# Fitting a nanobody to ribosomal protein S15a

How can a binder cover a greasy patch of protein without stranding the polar groups in and around it? That is the problem posed by this site on eukaryotic 40S ribosomal protein S15a, where helices and strands present hydrophobic side chains among charged residues and exposed backbone. Burying the former is generally favorable, while burying the latter costs energy unless new partners replace the lost water.

Target sequence: MVRMNVLADALKSINNAEKRGKRQVLIRPCSKVIVRFLTVMMKHGYIGEFEIIDDHRAGKIVVNLTGRLNKNRYIVLTTSAGIMDHEEARRKHTGGKILGFFF

Starting binder, a 125-residue nanobody: QVQLVESGGGLVQAGGSLRLACIASGRISSNYFMAWFRQAPGKEREFVAAIRLRDGSTYYGESVKGRFTISRDNAKNTVYLQMNRLKPEDTAVYFCAALGAKPAGFVFIDGFDFWGQGTQVTVSS

The predicted pose of the binder on its target:
């Protein structure tokens, strides 16, 4: 079982910003894992679009928040081809370990 | 703190059914999830199913979807796993688990910090 503290912190930041009614949240650092996870979130309406900002260090991500479009049906996997939801994994005929699920 | 006690395991023939129960003692917030995991000898622990206590929404691992049903009875602080059309591959120790912290829109599988002792399910062919 694998836990990613940086990703968990990013999700906590998003949730806290949503609870406070904010329209954006800043995530750092920028990493491939975080970007791929945010891409899944955006595709399923959990967040709006996000922008990667090069600050000549570890990078930053500005995430636009939707607030009202949470979908309670997607299991997310870690696979050799990266983070994806289980529907994409099925289409690509790839296996992986369950990372978690949106609710 | 939270204590979890599983029951209902046993020996059953392939094609049969079993119903597991997990009784929670202590305080569990309705915003939290409870889940079933299983572990066969020599294999990694596998997510089976989860349920949100507030609204009853459910999540299933691919290998059990359509055959297993997780449910809850909040008045009894109990979560159930109805296992139908059992296969020898379902043989494992089944663990009840609860989240250790309030989730933030996403439940990490490794975020389940409270665990029962497990109950053995054996499916013979």

All structures and changes in binding described here are computed, not measured. Numbering runs sequentially along each chain, without an antibody numbering scheme. Mutations are always in the binder, and each round is compared with the parent sequence, the best design up to that point.

At the start, the binder's CDR3 loop lies along the target's L99 to F103, forming backbone hydrogen bonds and reaching across to the helix that carries target L11. Binder residues from CDR1, CDR2 and the framework gather around target F101 and F103.

## Round 1

The mutations are K to G at position 102 and P to L at position 103, both in CDR3. Their predicted effect on affinity is beneficial.

Binder K102 sits near target K19, a like charge, and glycine removes that pairing. Binder P103 rests on target F103, whereas leucine reaches the helix at L11 and K12. Binder A104 also gains contact with target I14 and a backbone hydrogen bond to N15, although the salt bridge from binder E62 to target R90 is lost. Less repulsion and better helix packing could each contribute. Both mutations enter the parent sequence.

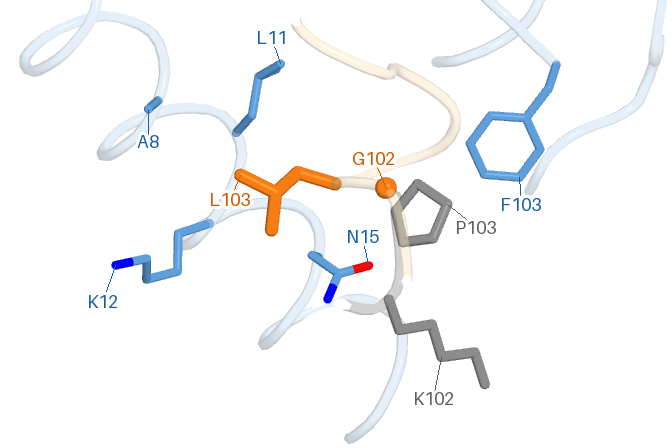
K to G at 102 and P to L at 103 near target L11, K12 and F103, with the old binder laid onto the new pose (old side chains gray, new ones orange, target residues blue). In every panel, a dashed line is a polar contact in that particular model; the description keeps to bonds found in a majority of the models.

## Round 2

Should F to G at position 108 be adopted, the target is predicted to be held far more weakly.

This CDR3 phenylalanine bridges the target's helix residues L7, A8 and L11 and its strand residue L99. With glycine, no reliable bound structure emerges, probably because nothing fills that hydrophobic space. The parent sequence stays.

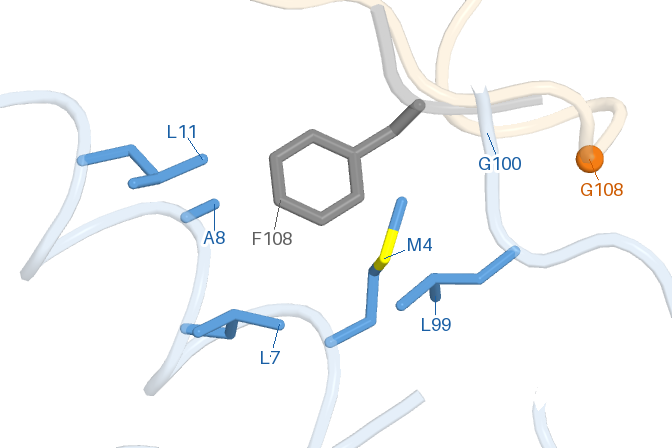
F to G at 108, laid onto the parent's pose near target L7, A8, L11 and L99.

## Round 3

The predicted effect of V to P at position 107 on binding is strongly negative.

Binder V107, in CDR3, lies against target F101 and F103 and makes a backbone hydrogen bond with F101. The variant cannot be placed with confidence. Proline lacks an amide hydrogen and restricts the backbone, so it plausibly disrupts this strand-like pairing. Valine stays.

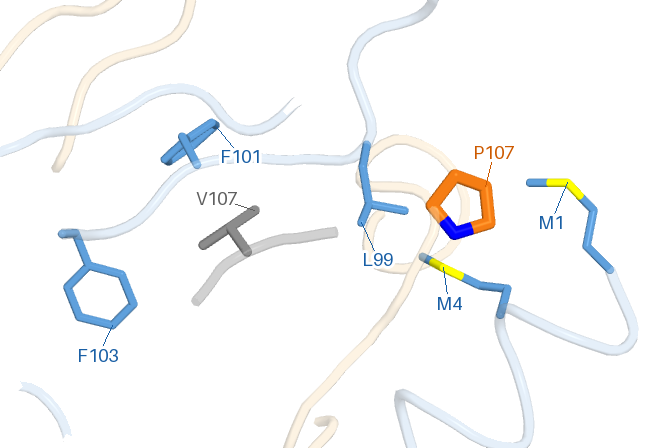
V to P at 107, laid onto the parent's pose beside target F101 and F103.

## Round 4

Once I to V at position 109 is in the sequence, affinity is expected to be essentially unchanged.

Shortening this CDR3 side chain gives up contact with target G100 and F101, but preserves packing on I98 and L99 and the backbone hydrogen bond with L99. The extra reach of isoleucine seems to add little. The parent sequence is retained.

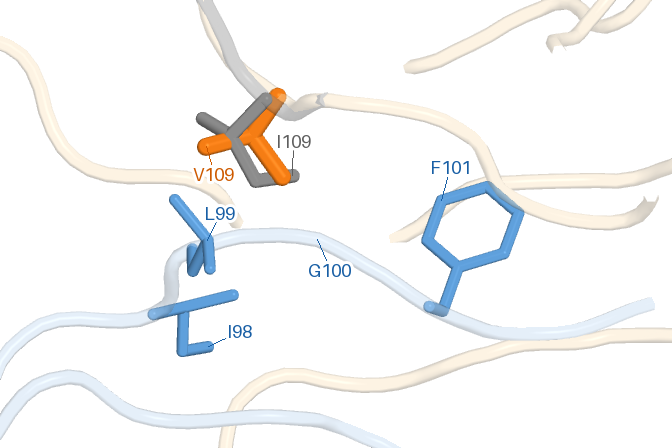
I to V at 109 alongside target I98, L99, G100 and F101.

## Round 5

Next come L to I at position 103 and G to H at position 105. Their predicted effect on affinity is negligible.

Isoleucine covers target L11 and K12 just as leucine does. Histidine keeps the CDR3 backbone hydrogen bond to target F103 and adds contact with Y46. Binder Y59 also gains a hydrogen bond to the backbone of target F102, and binder A104 reaches L11. These additions yield no net gain, and neither mutation is kept.

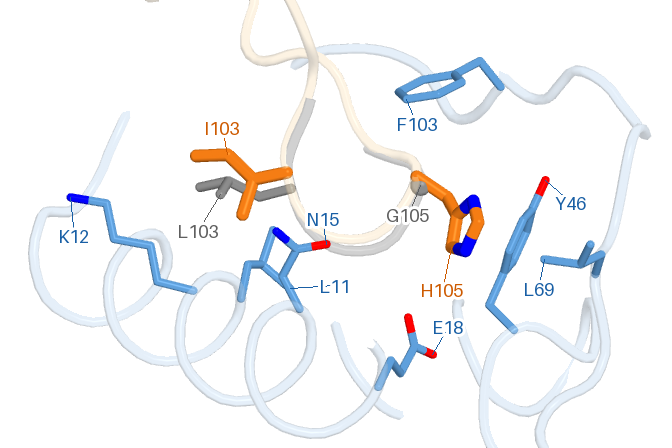
L to I at 103 and G to H at 105, with target L11, K12, Y46 and F103.

## Round 6

Should Y to W at position 59 and I to V at position 109 be adopted, the target is predicted to be held far more tightly.

Binder Y59, in CDR2, packs against target R73, F101 and F103. Tryptophan keeps these partners, adds I75, and hydrogen-bonds to the backbone at R73 and F102. Its larger ring, which carries an NH donor, seems well suited to a hydrophobic surface edged with backbone carbonyls.

Valine at 109 behaves as in round 4, where it was neutral alone in the same parent, so the gain points to tryptophan. Both mutations are carried forward.

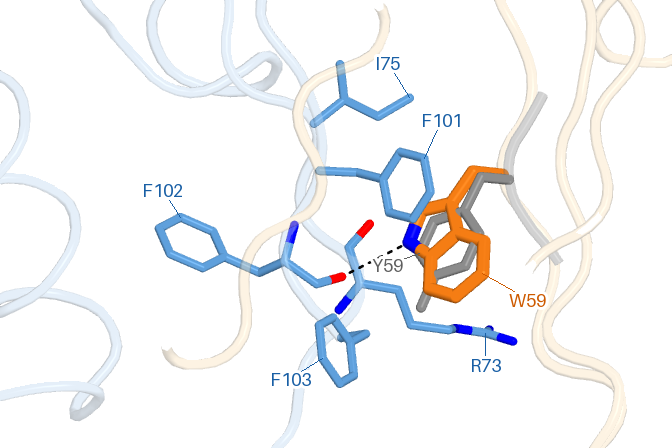
Y to W at 59 among target R73, I75, F101, F102 and F103.

## Round 7

The predicted effect of S to W at position 57 together with A to W at position 104 is strongly negative for binding.

In CDR2, binder S57 only grazes target R73, while tryptophan lies against R73 and F103. In CDR3, W104 spreads beyond target I14 and N15 to E18, M41, Y46 and R68, but loses alanine's backbone hydrogen bond to N15. Binder R52 also leaves target F103, and binder L103 trades N15 for A8. Crowding is a possible cause, though neither mutation can be singled out. Despite the broader contact, both are dropped.

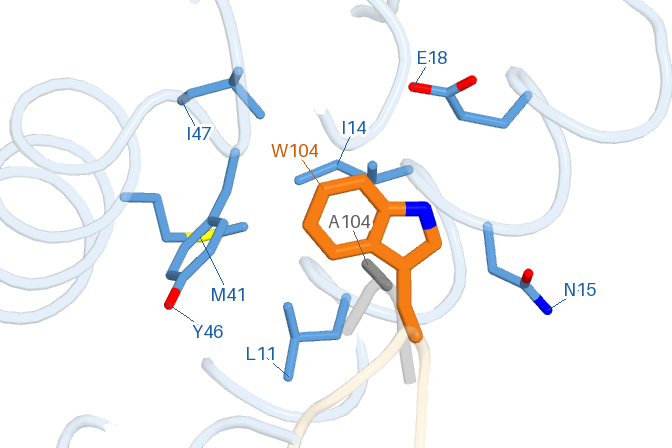
A to W at 104, with target I14, N15, E18, M41 and Y46.

## Round 8

Once F to H at position 33 is in the sequence, affinity is expected to be much lower.

The CDR1 phenylalanine touches both target F101 and F103, but histidine reaches only F103. Binder W59 also loses its hydrogen bond to target R73, and binder L103 its contact with N15. A smaller, more polar ring probably completes this aromatic cluster less well. Phenylalanine stays.

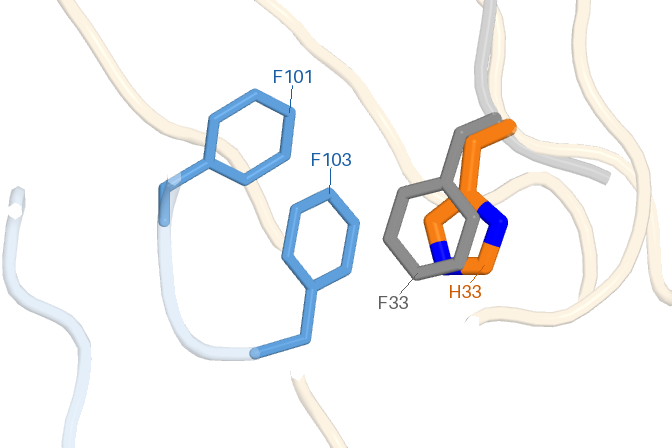
F to H at 33 facing target F101 and F103.

## Round 9

This round pairs A to G at position 104 with F to G at position 108. The predicted effect on affinity is severely detrimental.

The mutations strip away the binder side chains facing target I14 and N15 and the patch formed by M4, L7, A8, L11 and L99. No dependable pose results. Glycine at 108 did this alone in round 2, so we learn little about glycine at 104. Neither is kept.

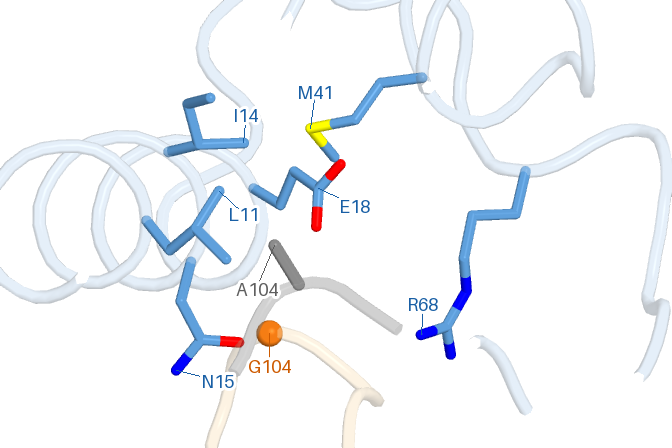
A to G at 104, laid onto the parent's pose near target L11, I14 and N15.

## Round 10

Should F to M at position 33 and D to Q at position 110 be adopted, the target is predicted to be held much more weakly.

Methionine still touches target F101 and F103, while Q110 in CDR3 largely gives up aspartate's contact with target M4. Around target R73, binder W59 loses its hydrogen bond as binder S57 and T58 make new contacts. Binder K65 also approaches the like-charged target R90. Losing the flat ring at 33 may matter, as in round 8, but the two mutations cannot be separated. The parent sequence stands.

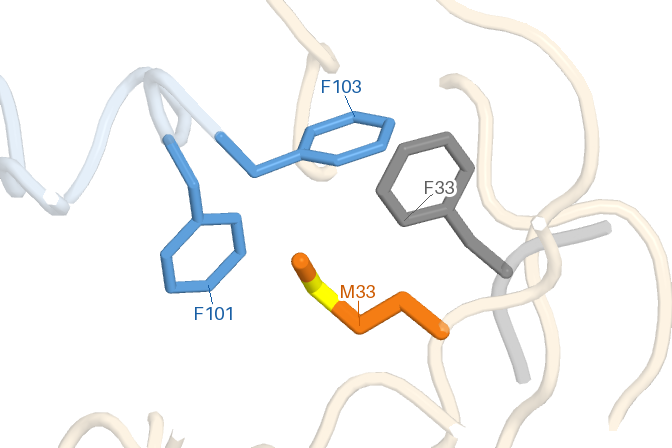
F to M at 33 next to target F101 and F103.

## Round 11

The predicted effect of F to I at position 106 on binding is strongly negative.

This CDR3 ring sits among target L11, F37, V76 and L99 through F102, where helices meet strands. With isoleucine, the complex cannot be modelled confidently. Hydrophobicity alone appears insufficient here, since a shorter, branched side chain is unlikely to fill the space of a flat ring. Phenylalanine is retained.

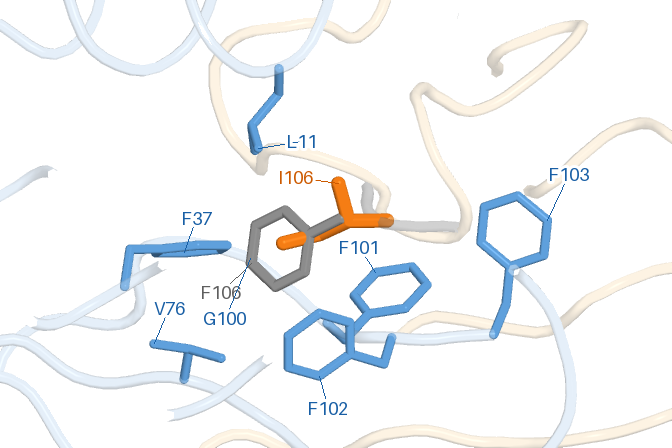
F to I at 106 amid target L11, F37, V76 and F102.

## Round 12

Once F to L at position 33 and F to L at position 106 are in the sequence, affinity is expected to be far lower.

The binder loses both the ring against target F101 and F103 and the ring beside F37 and V76, and no convincing pose is found. This agrees with the earlier substitutions at each position, though it does not show what either leucine does alone. Both are discarded.

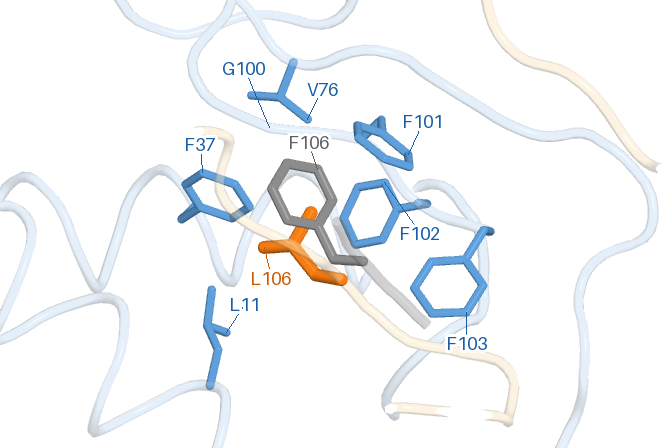
F to L at 106, with target L11, F37, V76 and F102.

## Round 13

Here the mutations are W to Y at position 59 and G to R at position 102. Their predicted effect on affinity is strongly detrimental.

Tyrosine gives up target I75 and the hydrogen bonds to the R73 and F102 backbone. Arginine packs against target F103, which glycine hardly reaches, while binder L103 and A104 both let go of target N15. Undoing the tryptophan of round 6 probably accounts for some of the loss, and arginine's share is unknown. The parent sequence stays.

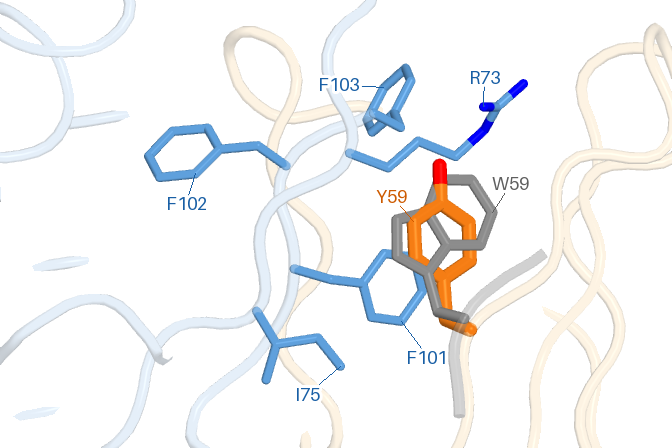
W to Y at 59 near target R73, I75 and F102.

## Round 14

Should A to V at position 104 and V to L at position 109 be adopted, the target is predicted to be held far more weakly.

Binder V104 adds contact with target L11 but loses the backbone hydrogen bond to N15. Leucine at 109 reaches target G100 and F101, much as isoleucine did. Elsewhere, binder W59 leaves target I75 and binder L103 leaves N15. Extra bulk at 104 may push the loop off the helix, but neither mutation is tested alone, and neither is kept.

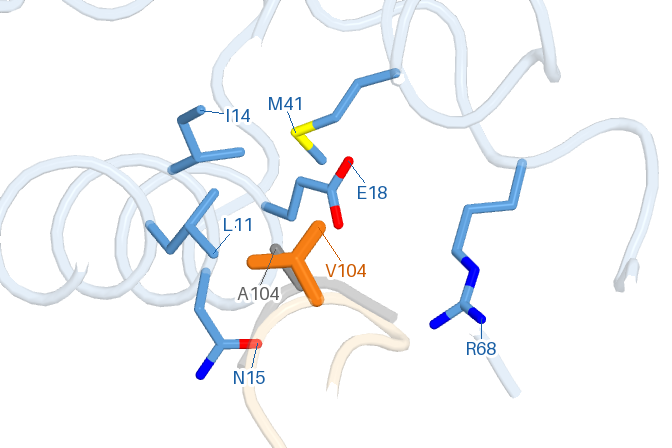
A to V at 104 against target L11, I14 and N15.

## Round 15

The predicted effect of G to Q at position 105 on binding is negative.

The backbone hydrogen bond to target F103 survives, but glutamine finds no side-chain partner, unlike the histidine that met Y46 in round 5. Binder L103 loses target N15, while binder S57 gains R73. These small shifts do not clearly explain the decline. Glycine stays.

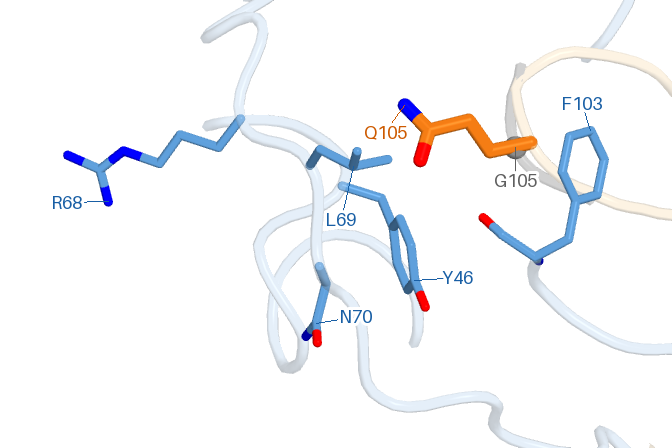
G to Q at 105 near target Y46, R68 and F103.

## Round 16

Once A to D at position 104 is in the sequence, affinity is expected to be much lower.

Aspartate touches target L11 and hydrogen-bonds to N15, but loses I14 and alanine's backbone bond to N15. Binder L103 comes away from target L11 and N15, and binder W59 loses its bond to R73. Partly burying a charge is probably costly, and, as with valine and tryptophan, a larger side chain may unseat the loop. Alanine is retained.

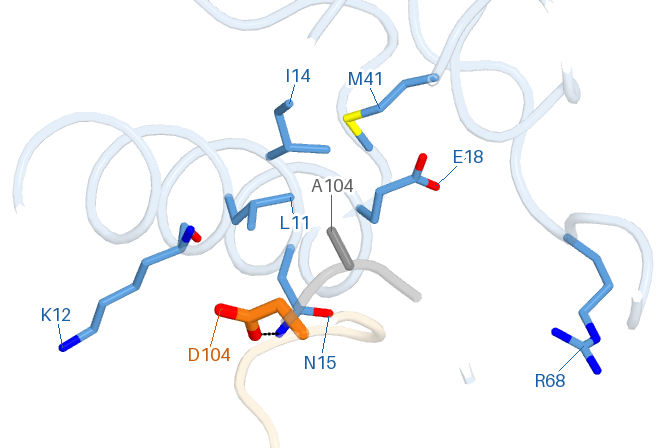
A to D at 104, with target L11, I14, N15 and E18.

## Round 17

The mutation is F to M at position 108. Its predicted effect on affinity is beneficial.

Methionine keeps the contacts with target M4, L7, A8 and L11 and gives up L99, so the contacts alone do not explain the gain. Perhaps a flexible hydrophobic chain follows the helix surface better than a rigid ring, while still filling the space that glycine left empty. Methionine joins the parent sequence.

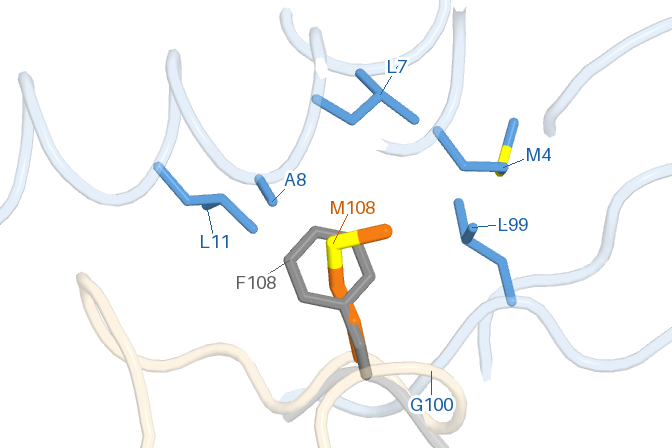
F to M at 108 beside target M4, L7, A8, L11 and L99.

## Round 18

Should W to G at position 59 and D to V at position 110 be adopted, the target is predicted to be held far more weakly.

Glycine removes the ring that covers target R73, I75, F101 and F103, while valine replaces an aspartate that now only brushes target M4. No trustworthy pose emerges. Losing tryptophan is the likelier cause, although the pair does not prove it. Both mutations are dropped.

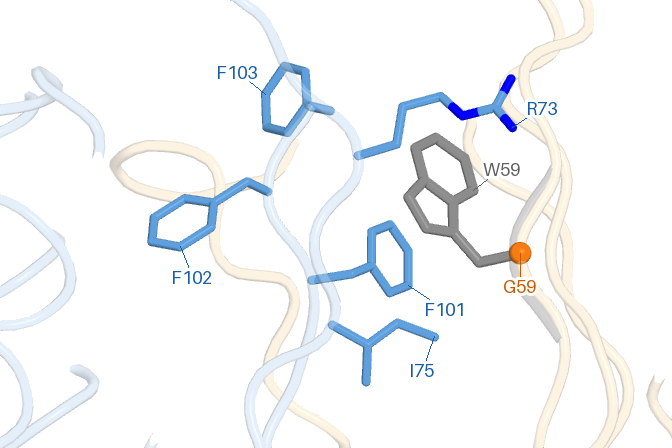
W to G at 59, laid onto the parent's pose near target R73, I75, F101 and F103.

## Round 19

The predicted effect of V to T at position 109 on binding is neutral.

Threonine resembles valine in shape but carries a hydroxyl. It trades packing on target I98 and L99 for hydrogen bonds to their backbone, and keeps the main-chain pairing with L99. That pairing, shared by isoleucine, valine and threonine, seems to matter more than the side chain. The parent sequence is unchanged.

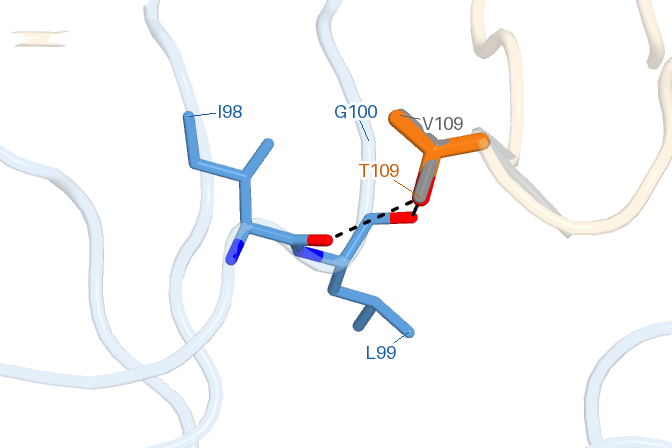
V to T at 109 alongside target I98, L99 and G100.

## What this target wants

The best design overall comes from round 17. It carries W59, G102, L103, M108 and V109, has a confidently modelled interface, and is predicted to bind far more tightly than the starting nanobody.

Final sequence: QVQLVESGGGLVQAGGSLRLACIASGRISSNYFMAWFRQAPGKEREFVAAIRLRDGSTWYGESVKGRFTISRDNAKNTVYLQMNRLKPEDTAVYFCAALGAGLAGFVMVDGFDFWGQGTQVTVSS

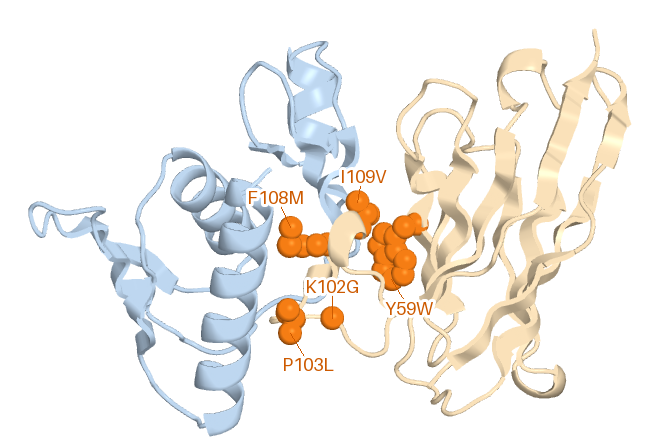
The final complex, with the target pale blue, the binder pale orange and the side chains that differ from the start as orange spheres.

The predictions favor an aromatic core. Binder F106 fills the space by target L11, F37 and V76, and binder F33 meets target F101 and F103, supported by binder F47, A50 and R52. Tryptophan at binder position 59 adds both packing and hydrogen bonds to the target's backbone.

Along the target's helix, they favor a flexible hydrophobic methionine at 108, a small alanine at 104, and leucine at 103 paired with glycine at 102. Along the strand, they favor intact backbone hydrogen bonds from binder positions 105, 107 and 109. Glycine suffices at 105, valine suits 107, and 109 accepts isoleucine, valine or threonine.

The predictions argue against proline at 107, glycine at 108, glutamine at 105, aspartate at 104, and the replacements tried for the rings at 33, 59 and 106. Bulk at 104 is also suspect, though it was tested only alongside other mutations. Throughout, a close fit that preserves the backbone pairing appears to count for more than simply touching more of the target.